User: The target is a bacterial thioesterase: MNLSEITSYIHDHIPLTSHLGAVVESFDGEMVSISAPLNPNLNHRNTAFGGSISALGILSGWTLLFLKLQESGIKNRLVIQKSSFDFQDPVDDDFKATCALPDTETWEKFIKTLTRHGRARITVQSRIESSSGTGGNHEGVYVAIVLKENESV

The starting minibinder is: GEEEEEKVHKLLDEIKEAAKKGEKEIDLSQEDLKILAKYVDEYGIEELRILDKDNPDNIVLKLKVWKDENGKYHLKFELVKE

Predicted structure:
Amino acid sequence: MNLSEITSYIHDHIPLTSHLGAVVESFDGEMVSISAPLNPNLNHRNTAFGGSISALGILSGWTLLFLKLQESGIKNRLVIQKSSFDFQDPVDDDFKATCALPDTETWEKFIKTLTRHGRARITVQSRIESSSGTGGNHEGVYVAIVLKENESV
Amino acid sequence: GEEEEEKVHKLLDEIKEAAKKGEKEIDLSQEDLKILAKYVDEYGIEELRILDKDNPDNIVLKLKVWKDENGKYHLKFELVKE
Repeated sequence: MNLSEITSYIHDHIPLTSHLGAVVESFDGEMVSISAPLNPNLNHRNTAFGGSISALGILSGWTLLFLKLQESGIKNRLVIQKSSFDFQDPVDDDFKATCALPDTETWEKFIKTLTRHGRARITVQSRIESSSGTGGNHEGVYVAIVLKENESV
Repeated sequence: GEEEEEKVHKLLDEIKEAAKKGEKEIDLSQEDLKILAKYVDEYGIEELRILDKDNPDNIVLKLKVWKDENGKYHLKFELVKE
């Protein structure tokens, strides 16, 4: 899938992400970036709503893992189990979430557990930034479950 | 490390096989249960799928490993149909 197709897929399956204005800007096989505009995500103080920032963090981790699992050819269901966000500076401009794979050992353990036992958990970190500074850091704990060919994602 | 990780996968395989035979318990050493508890907790594998392409049912192994107030490790497990 190219970036436009990934963005469309996310909007179609997670309609809230279209209202966020989320756009997948890059994916290099190890890191994903997803942007969102300020305007539809304003709070009452004219900065980015914390819920929108958190949602983009969640989405960045989900999208990274979705793409990596698709590359490995494993039919799976991917859900978040735990989400935390450490808010830092107010975000007063368009913003971006970046999420990278953890180290190779962690990724390999996750894949081995998933393929051998049909379910595995992995934690990934995301950073939210804008031209005006650091919006904060997201930590997501995600669970993947191996599906049979006839199962719905 | 790798040696400890592979031991965990073998223990999980043993538990799955015991559960398939209808057993509710398996004789594991306290050392093995401690290692299993660490890995299960670290990677959150309290529910495992039985990967069997020929079985139309989705069978899940549910397991819990815990340390009691006296420092003794315990294991319980069961197969459930999803």

Model: All structures and outcomes discussed here are computed predictions, unverified by experiment.

User: The first candidate is D13E/E47S/L48F. Binder D13 forms a salt bridge with target R116, while E47 and L48 rest against target R119 and H117. Does the binder become less sticky?

Model: Yes, far less sticky in the prediction, with no reliable binding pose. Phenylalanine may crowd H117, but no change is isolated. The starting design remains the current lead.

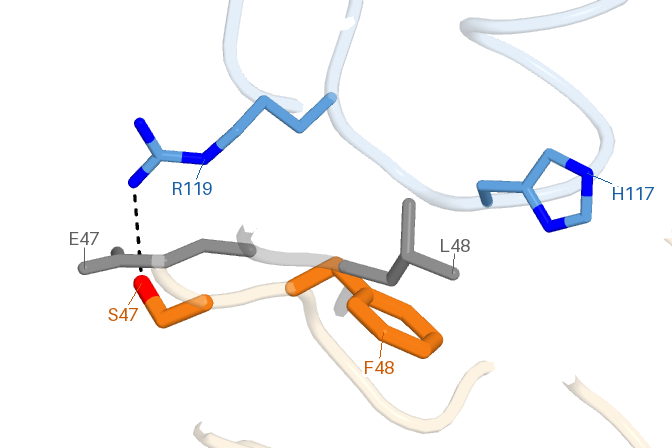
L48F and E47S near target H117 and R119, with old side chains gray, new ones orange and target residues blue. These views use one predicted model apiece and draw its polar contacts as dashes; only those that persist from model to model count as bonds in the text.

User: Binder L12 touches target H117, D13 pairs with target R116, and E47 meets target R119. Does L12M/D13R/E47V help or hurt?

Model: It hurts predicted binding badly, leaving no convincing complex. Arginine at 13 plausibly repels R116, though the other changes may contribute.

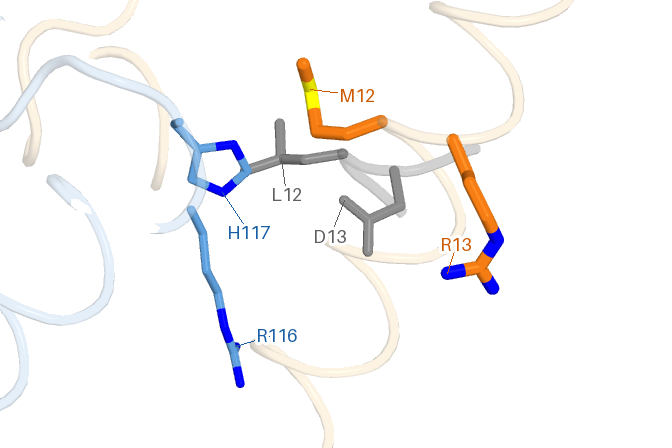
L12M and D13R beside target R116 and H117.

User: Binder E6 and H9 contact target K112 and R116, H9 hydrogen-bonds to target H117, and N55's backbone bonds to target K148. With E6Y/H9Q/N55E, does the binder hold on differently?

Model: Yes, its modelled hold is far poorer and its placement uncertain. Removing the charge behind E6's two salt bridges is one possible cause.

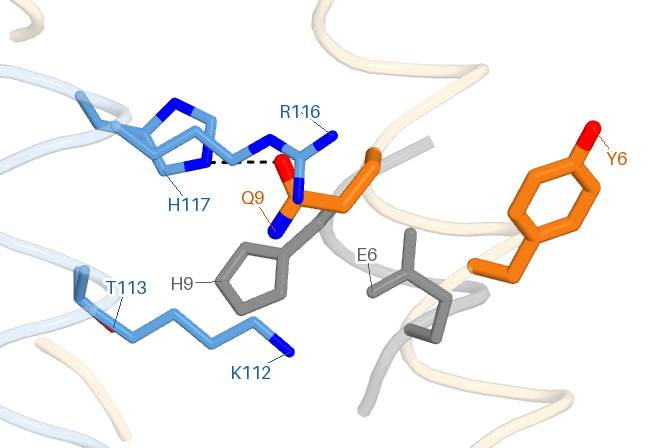
H9Q and E6Y with target K112, T113, R116 and H117.

User: Binder E47 meets target R119, P56 grazes target K148, and N58 hydrogen-bonds to target E151. Does E47R/P56H/N58D weaken or strengthen the grip?

Model: It greatly weakens the predicted grip, and no clear pose emerges. Repulsion could explain this, with arginine near R119 and aspartate near E151.

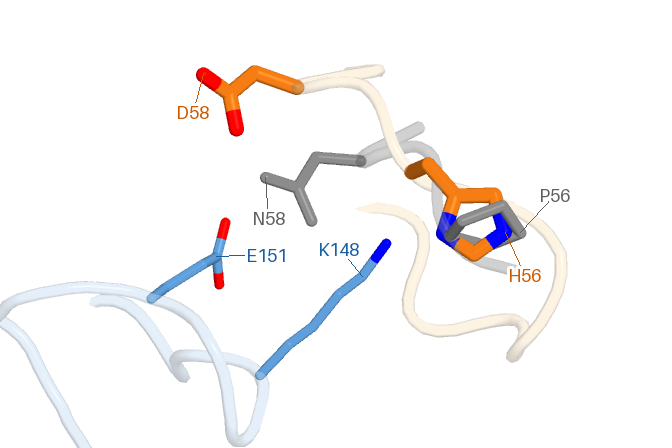
N58D and P56H near target K148 and E151.

User: Binder Y43 touches target K109 and bonds backbone to backbone with target R121. L48 meets target H117, while E78 has no lasting contact. Does Y43N/L48V/E78R make the binder less sticky?

Model: Yes, it is predicted to be much less sticky, with no dependable pose. Losing the aromatic ring may matter, but the three effects cannot be separated.

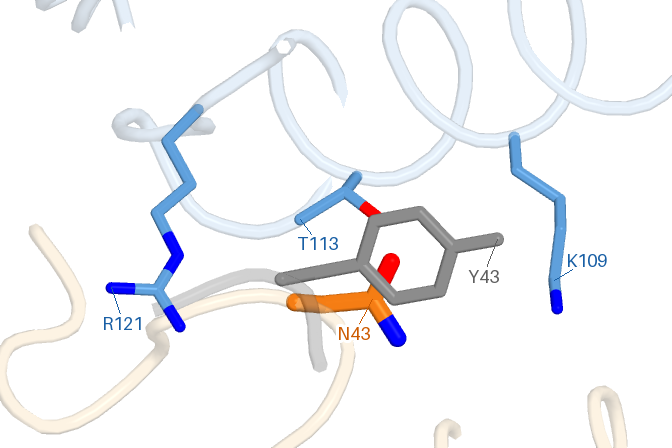
Y43N with target K109, T113 and R121.

User: Binder D52 brushes target K148, and D57's backbone hydrogen-bonds to it. Does D52E/D57R help or hurt?

Model: It hurts predicted binding. E52 makes no lasting contact, while R57 keeps the backbone bond. A positive side chain may be unwelcome beside that lysine.

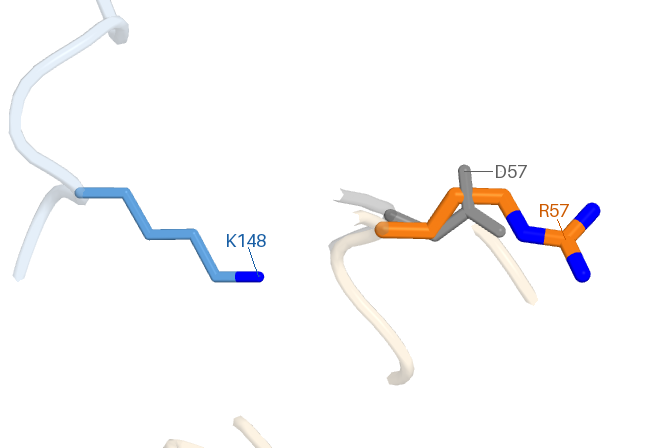
D57R beside target K148.

User: Binder E5 touches target K109, I45 skims target T113 and R119, and L48 meets target H117. Does E5D/I45L/L48V alter the hold?

Model: Yes, this candidate is expected to hold better and becomes the current lead. D5 adds a salt bridge to K109, L45 nestles against T113, and V48 still meets H117. Binder H9 also reaches T113, and binder E47 pairs with R119. Closer packing and charge pairing probably share the credit.

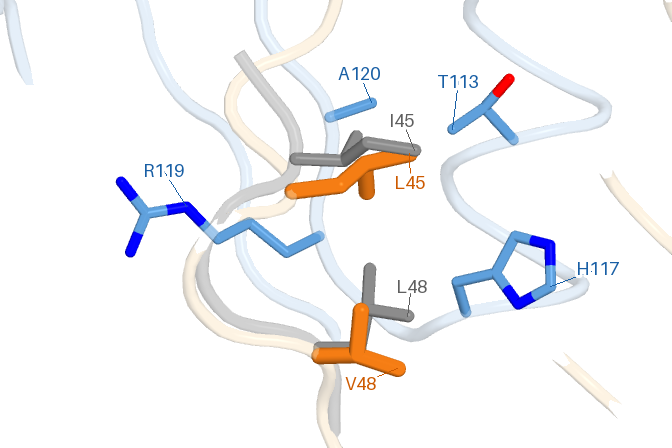
I45L and L48V with target T113, H117, R119 and A120.

User: Binder D57 bonds to target K148 through its backbone. Does D57E weaken or strengthen the grip?

Model: Neither, the computed grip is essentially unchanged, probably because both bond and charge survive. The current lead stays.

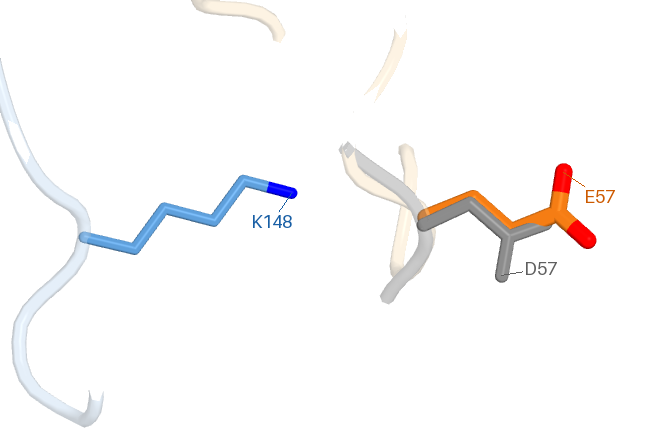
D57E beside target K148.

User: A18K/Y39F/D57E combines that change near target K148 with two at binder positions lacking steady contacts. Is the binder less sticky?

Model: No, it is predicted to be stickier and becomes the current lead. F39 grazes target T113, E57 keeps its bond, K18 makes no steady contact, and binder L45 gains target H117. Since D57E alone is neutral, the other changes probably matter.

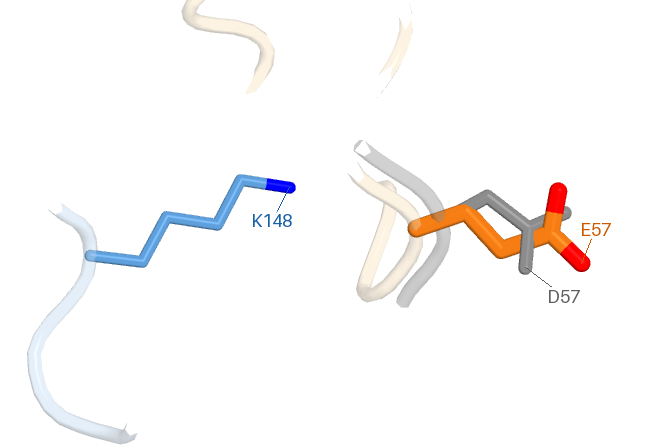
D57E next to target K148.

User: Binder L61, in the second strand, has no stable target contact. Does L61V help or hurt?

Model: It helps predicted binding and joins the current lead. The contacts do not explain why: V61 stays off the target, while binder L45 loses target H117 and binder E47 loses its packing and salt bridge with target R119.

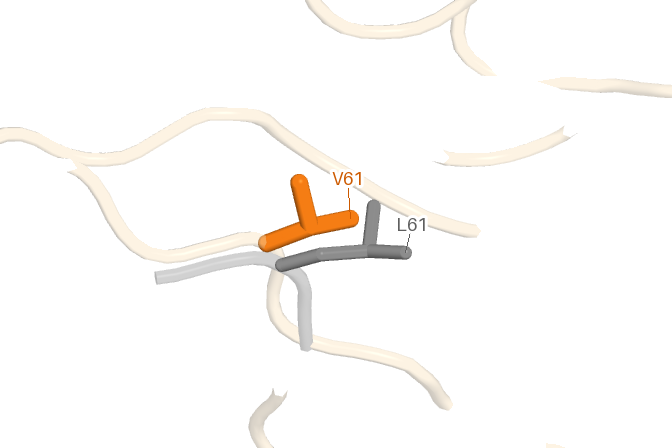
L61V, with no target residue close enough to draw.

User: Binder L12 rests on target H117, E47 now only brushes target R119, and E57 bonds to target K148. With L12H/E47R/E57D, is the hold different?

Model: Yes, the modelled hold drops sharply, without a trustworthy pose. Aspartate at 57 is tolerated in earlier candidates, so suspicion falls on polar histidine at 12 or arginine facing R119.

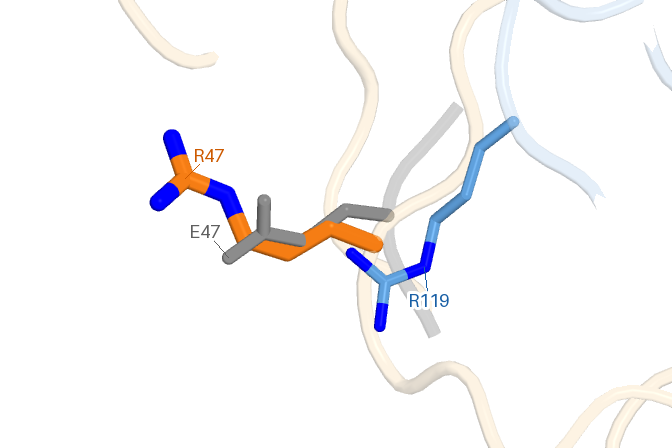
E47R near target R119, overlaid on the earlier design's pose.

User: Binder E2, in the first helix, has no steady partner. Does E2D weaken or strengthen the grip?

Model: Neither, the predicted grip is about the same, so the current lead stands. D2 sits near the similarly charged target E105, apparently at little cost.

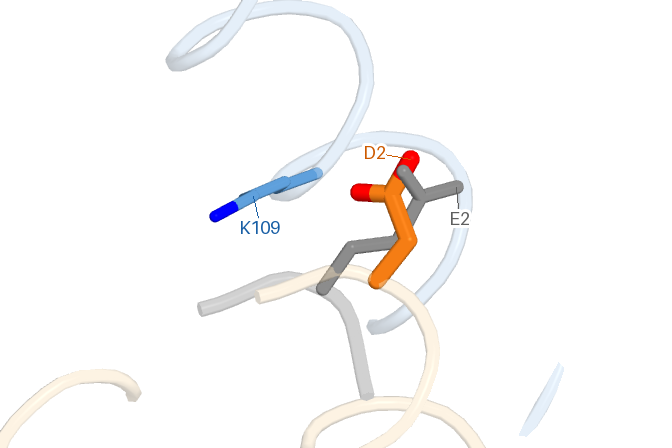
E2D with target K109.

User: Binder E6 pairs with target K112 and R116, L12 touches target H117, and L51 lies against target G118 and V146. Does E6D/L12P/L51M reduce stickiness?

Model: Yes, predicted stickiness falls steeply, and no credible complex forms. Proline likely disrupts the first helix, although it is not tested alone.

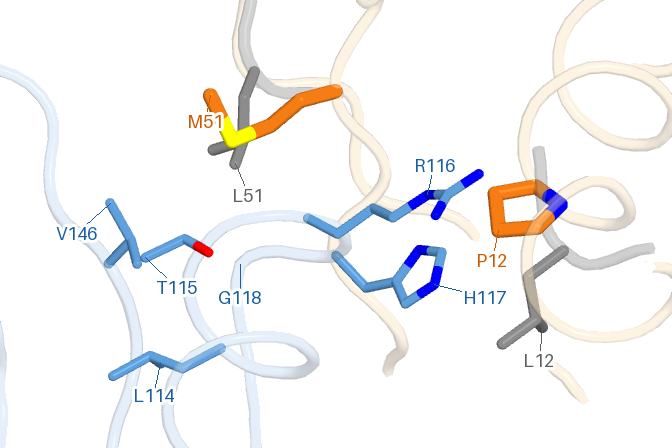
L51M and L12P overlaid on the earlier design's pose, with target L114 through G118 and V146.

User: Binder V48 sits against target H117. Does V48H help or hurt?

Model: This single change severely hurts predicted binding and leaves the pose unresolved. The site seems to want an aliphatic side chain, such as valine or leucine, rather than a polar ring.

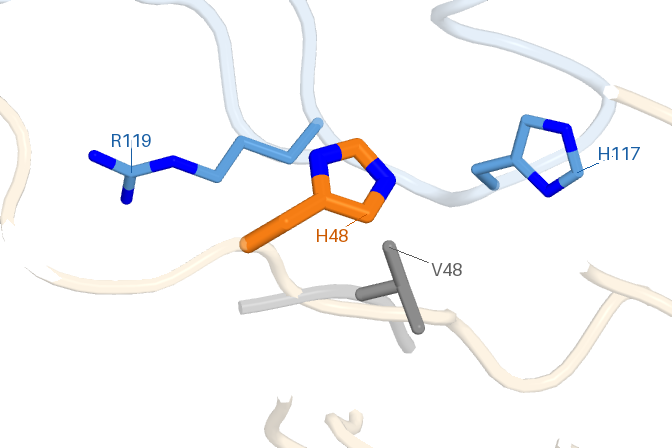
V48H overlaid on the earlier design's pose, with target H117 and R119.

User: Neither binder E2 nor I59 contacts the target consistently. With E2D/I59L, does it hold on differently?

Model: Yes, it is expected to hold better, and both changes enter the current lead. D2 again lies near target E105. Since E2D alone is neutral, I59L probably makes the difference, though L59 has no steady contact to explain it.

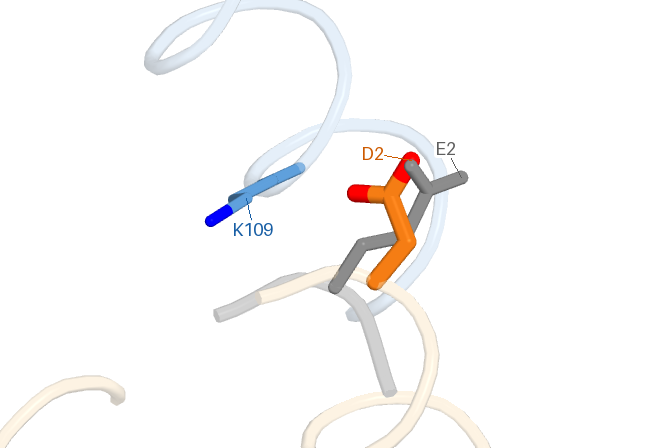
E2D near target K109.

User: Binder V8 has no regular contact, E42 grazes target R121, and G44's backbone bonds to target R119. Does V8A/E42D/G44D weaken or strengthen the grip?

Model: It strengthens the computed grip and becomes the current lead. A8 and D42 add no contacts. D44 keeps the backbone bond, forms salt bridges with target R119 and R121, hydrogen-bonds to target Q81, and presses against target R121 and V143. Binder D2 gains a salt bridge to target K109, while binder Y43 loses K109 and binder E46 loses its bridge to R119. An acid engaging two arginines plausibly drives the gain, but G44D is not isolated.

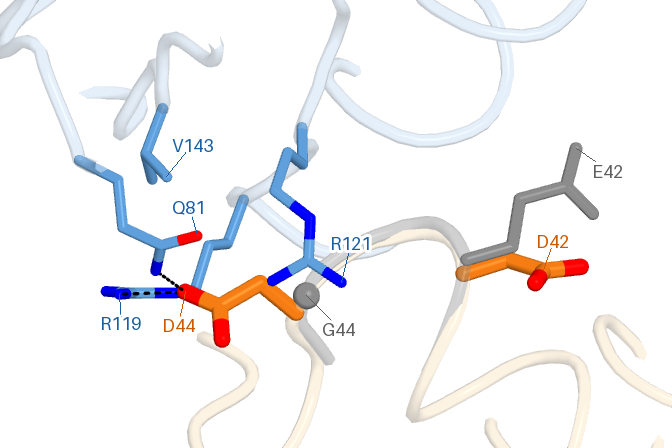
G44D and E42D with target Q81, R119, R121 and V143.

User: Binder L12 leans on target H117. Does L12I make the binder less sticky?

Model: No, it is predicted to be about equally sticky. Isoleucine keeps the contact, presumably because its size and hydrophobicity are similar. The current lead retains leucine.

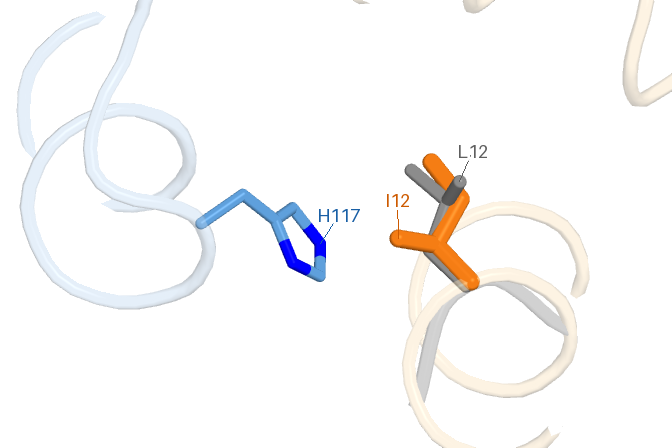
L12I beside target H117.

User: Binder E47 skims target R119, P56 brushes target K148, and E57's backbone bonds to that lysine. Does E47A/P56A/E57K help or hurt?

Model: It hurts predicted binding and is not kept. A47 still skims R119, A56 grazes target N150, and binder K57 and I50 both make backbone bonds to K148. As with arginine at 57, repulsion from K148 is plausible but unproven.

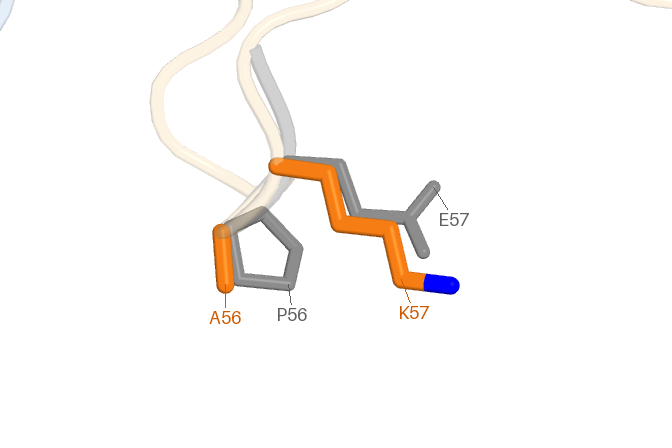
E57K and P56A, with no target residue close enough to draw.

User: Which design is best overall?

Model: The one carrying E2D/E5D/V8A/A18K/Y39F/E42D/G44D/I45L/L48V/D57E/I59L/L61V, which has a confidently modelled interface and is predicted to bind far better than the start: GDEEDEKAHKLLDEIKEKAKKGEKEIDLSQEDLKILAKFVDDYDLEEVRILDKDNPENLVVKLKVWKDENGKYHLKFELVKE

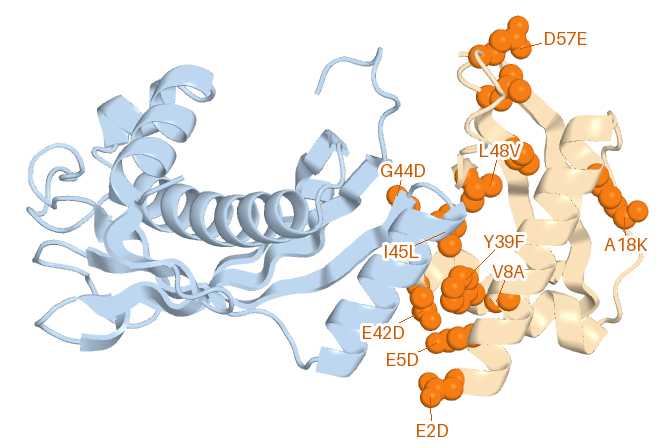
The final complex, with the target pale blue, the binder pale orange and side chains that differ from the start as orange spheres.

User: What does this target want from a binder?

Model: The predictions favor acids facing its basic surface: binder 2 and 5 at target K109, 6 at K112 and R116, 13 at R116, and 44 at R119 and R121.

Around target H117, they favor aliphatic residues at binder 12 and 48, with hydrogen bonds from binder H9 and K16. Binder F39, Y43 and L45 cover target T113, while binder R49 bonds to the target backbone and pairs with target E151. Substitutions away from the interface, such as L61V, can also help.

They argue against histidine at binder 48 and, less certainly because the changes come in groups, against proline at 12, losing the acid at 6, and positive charges at 13, 47 or 57.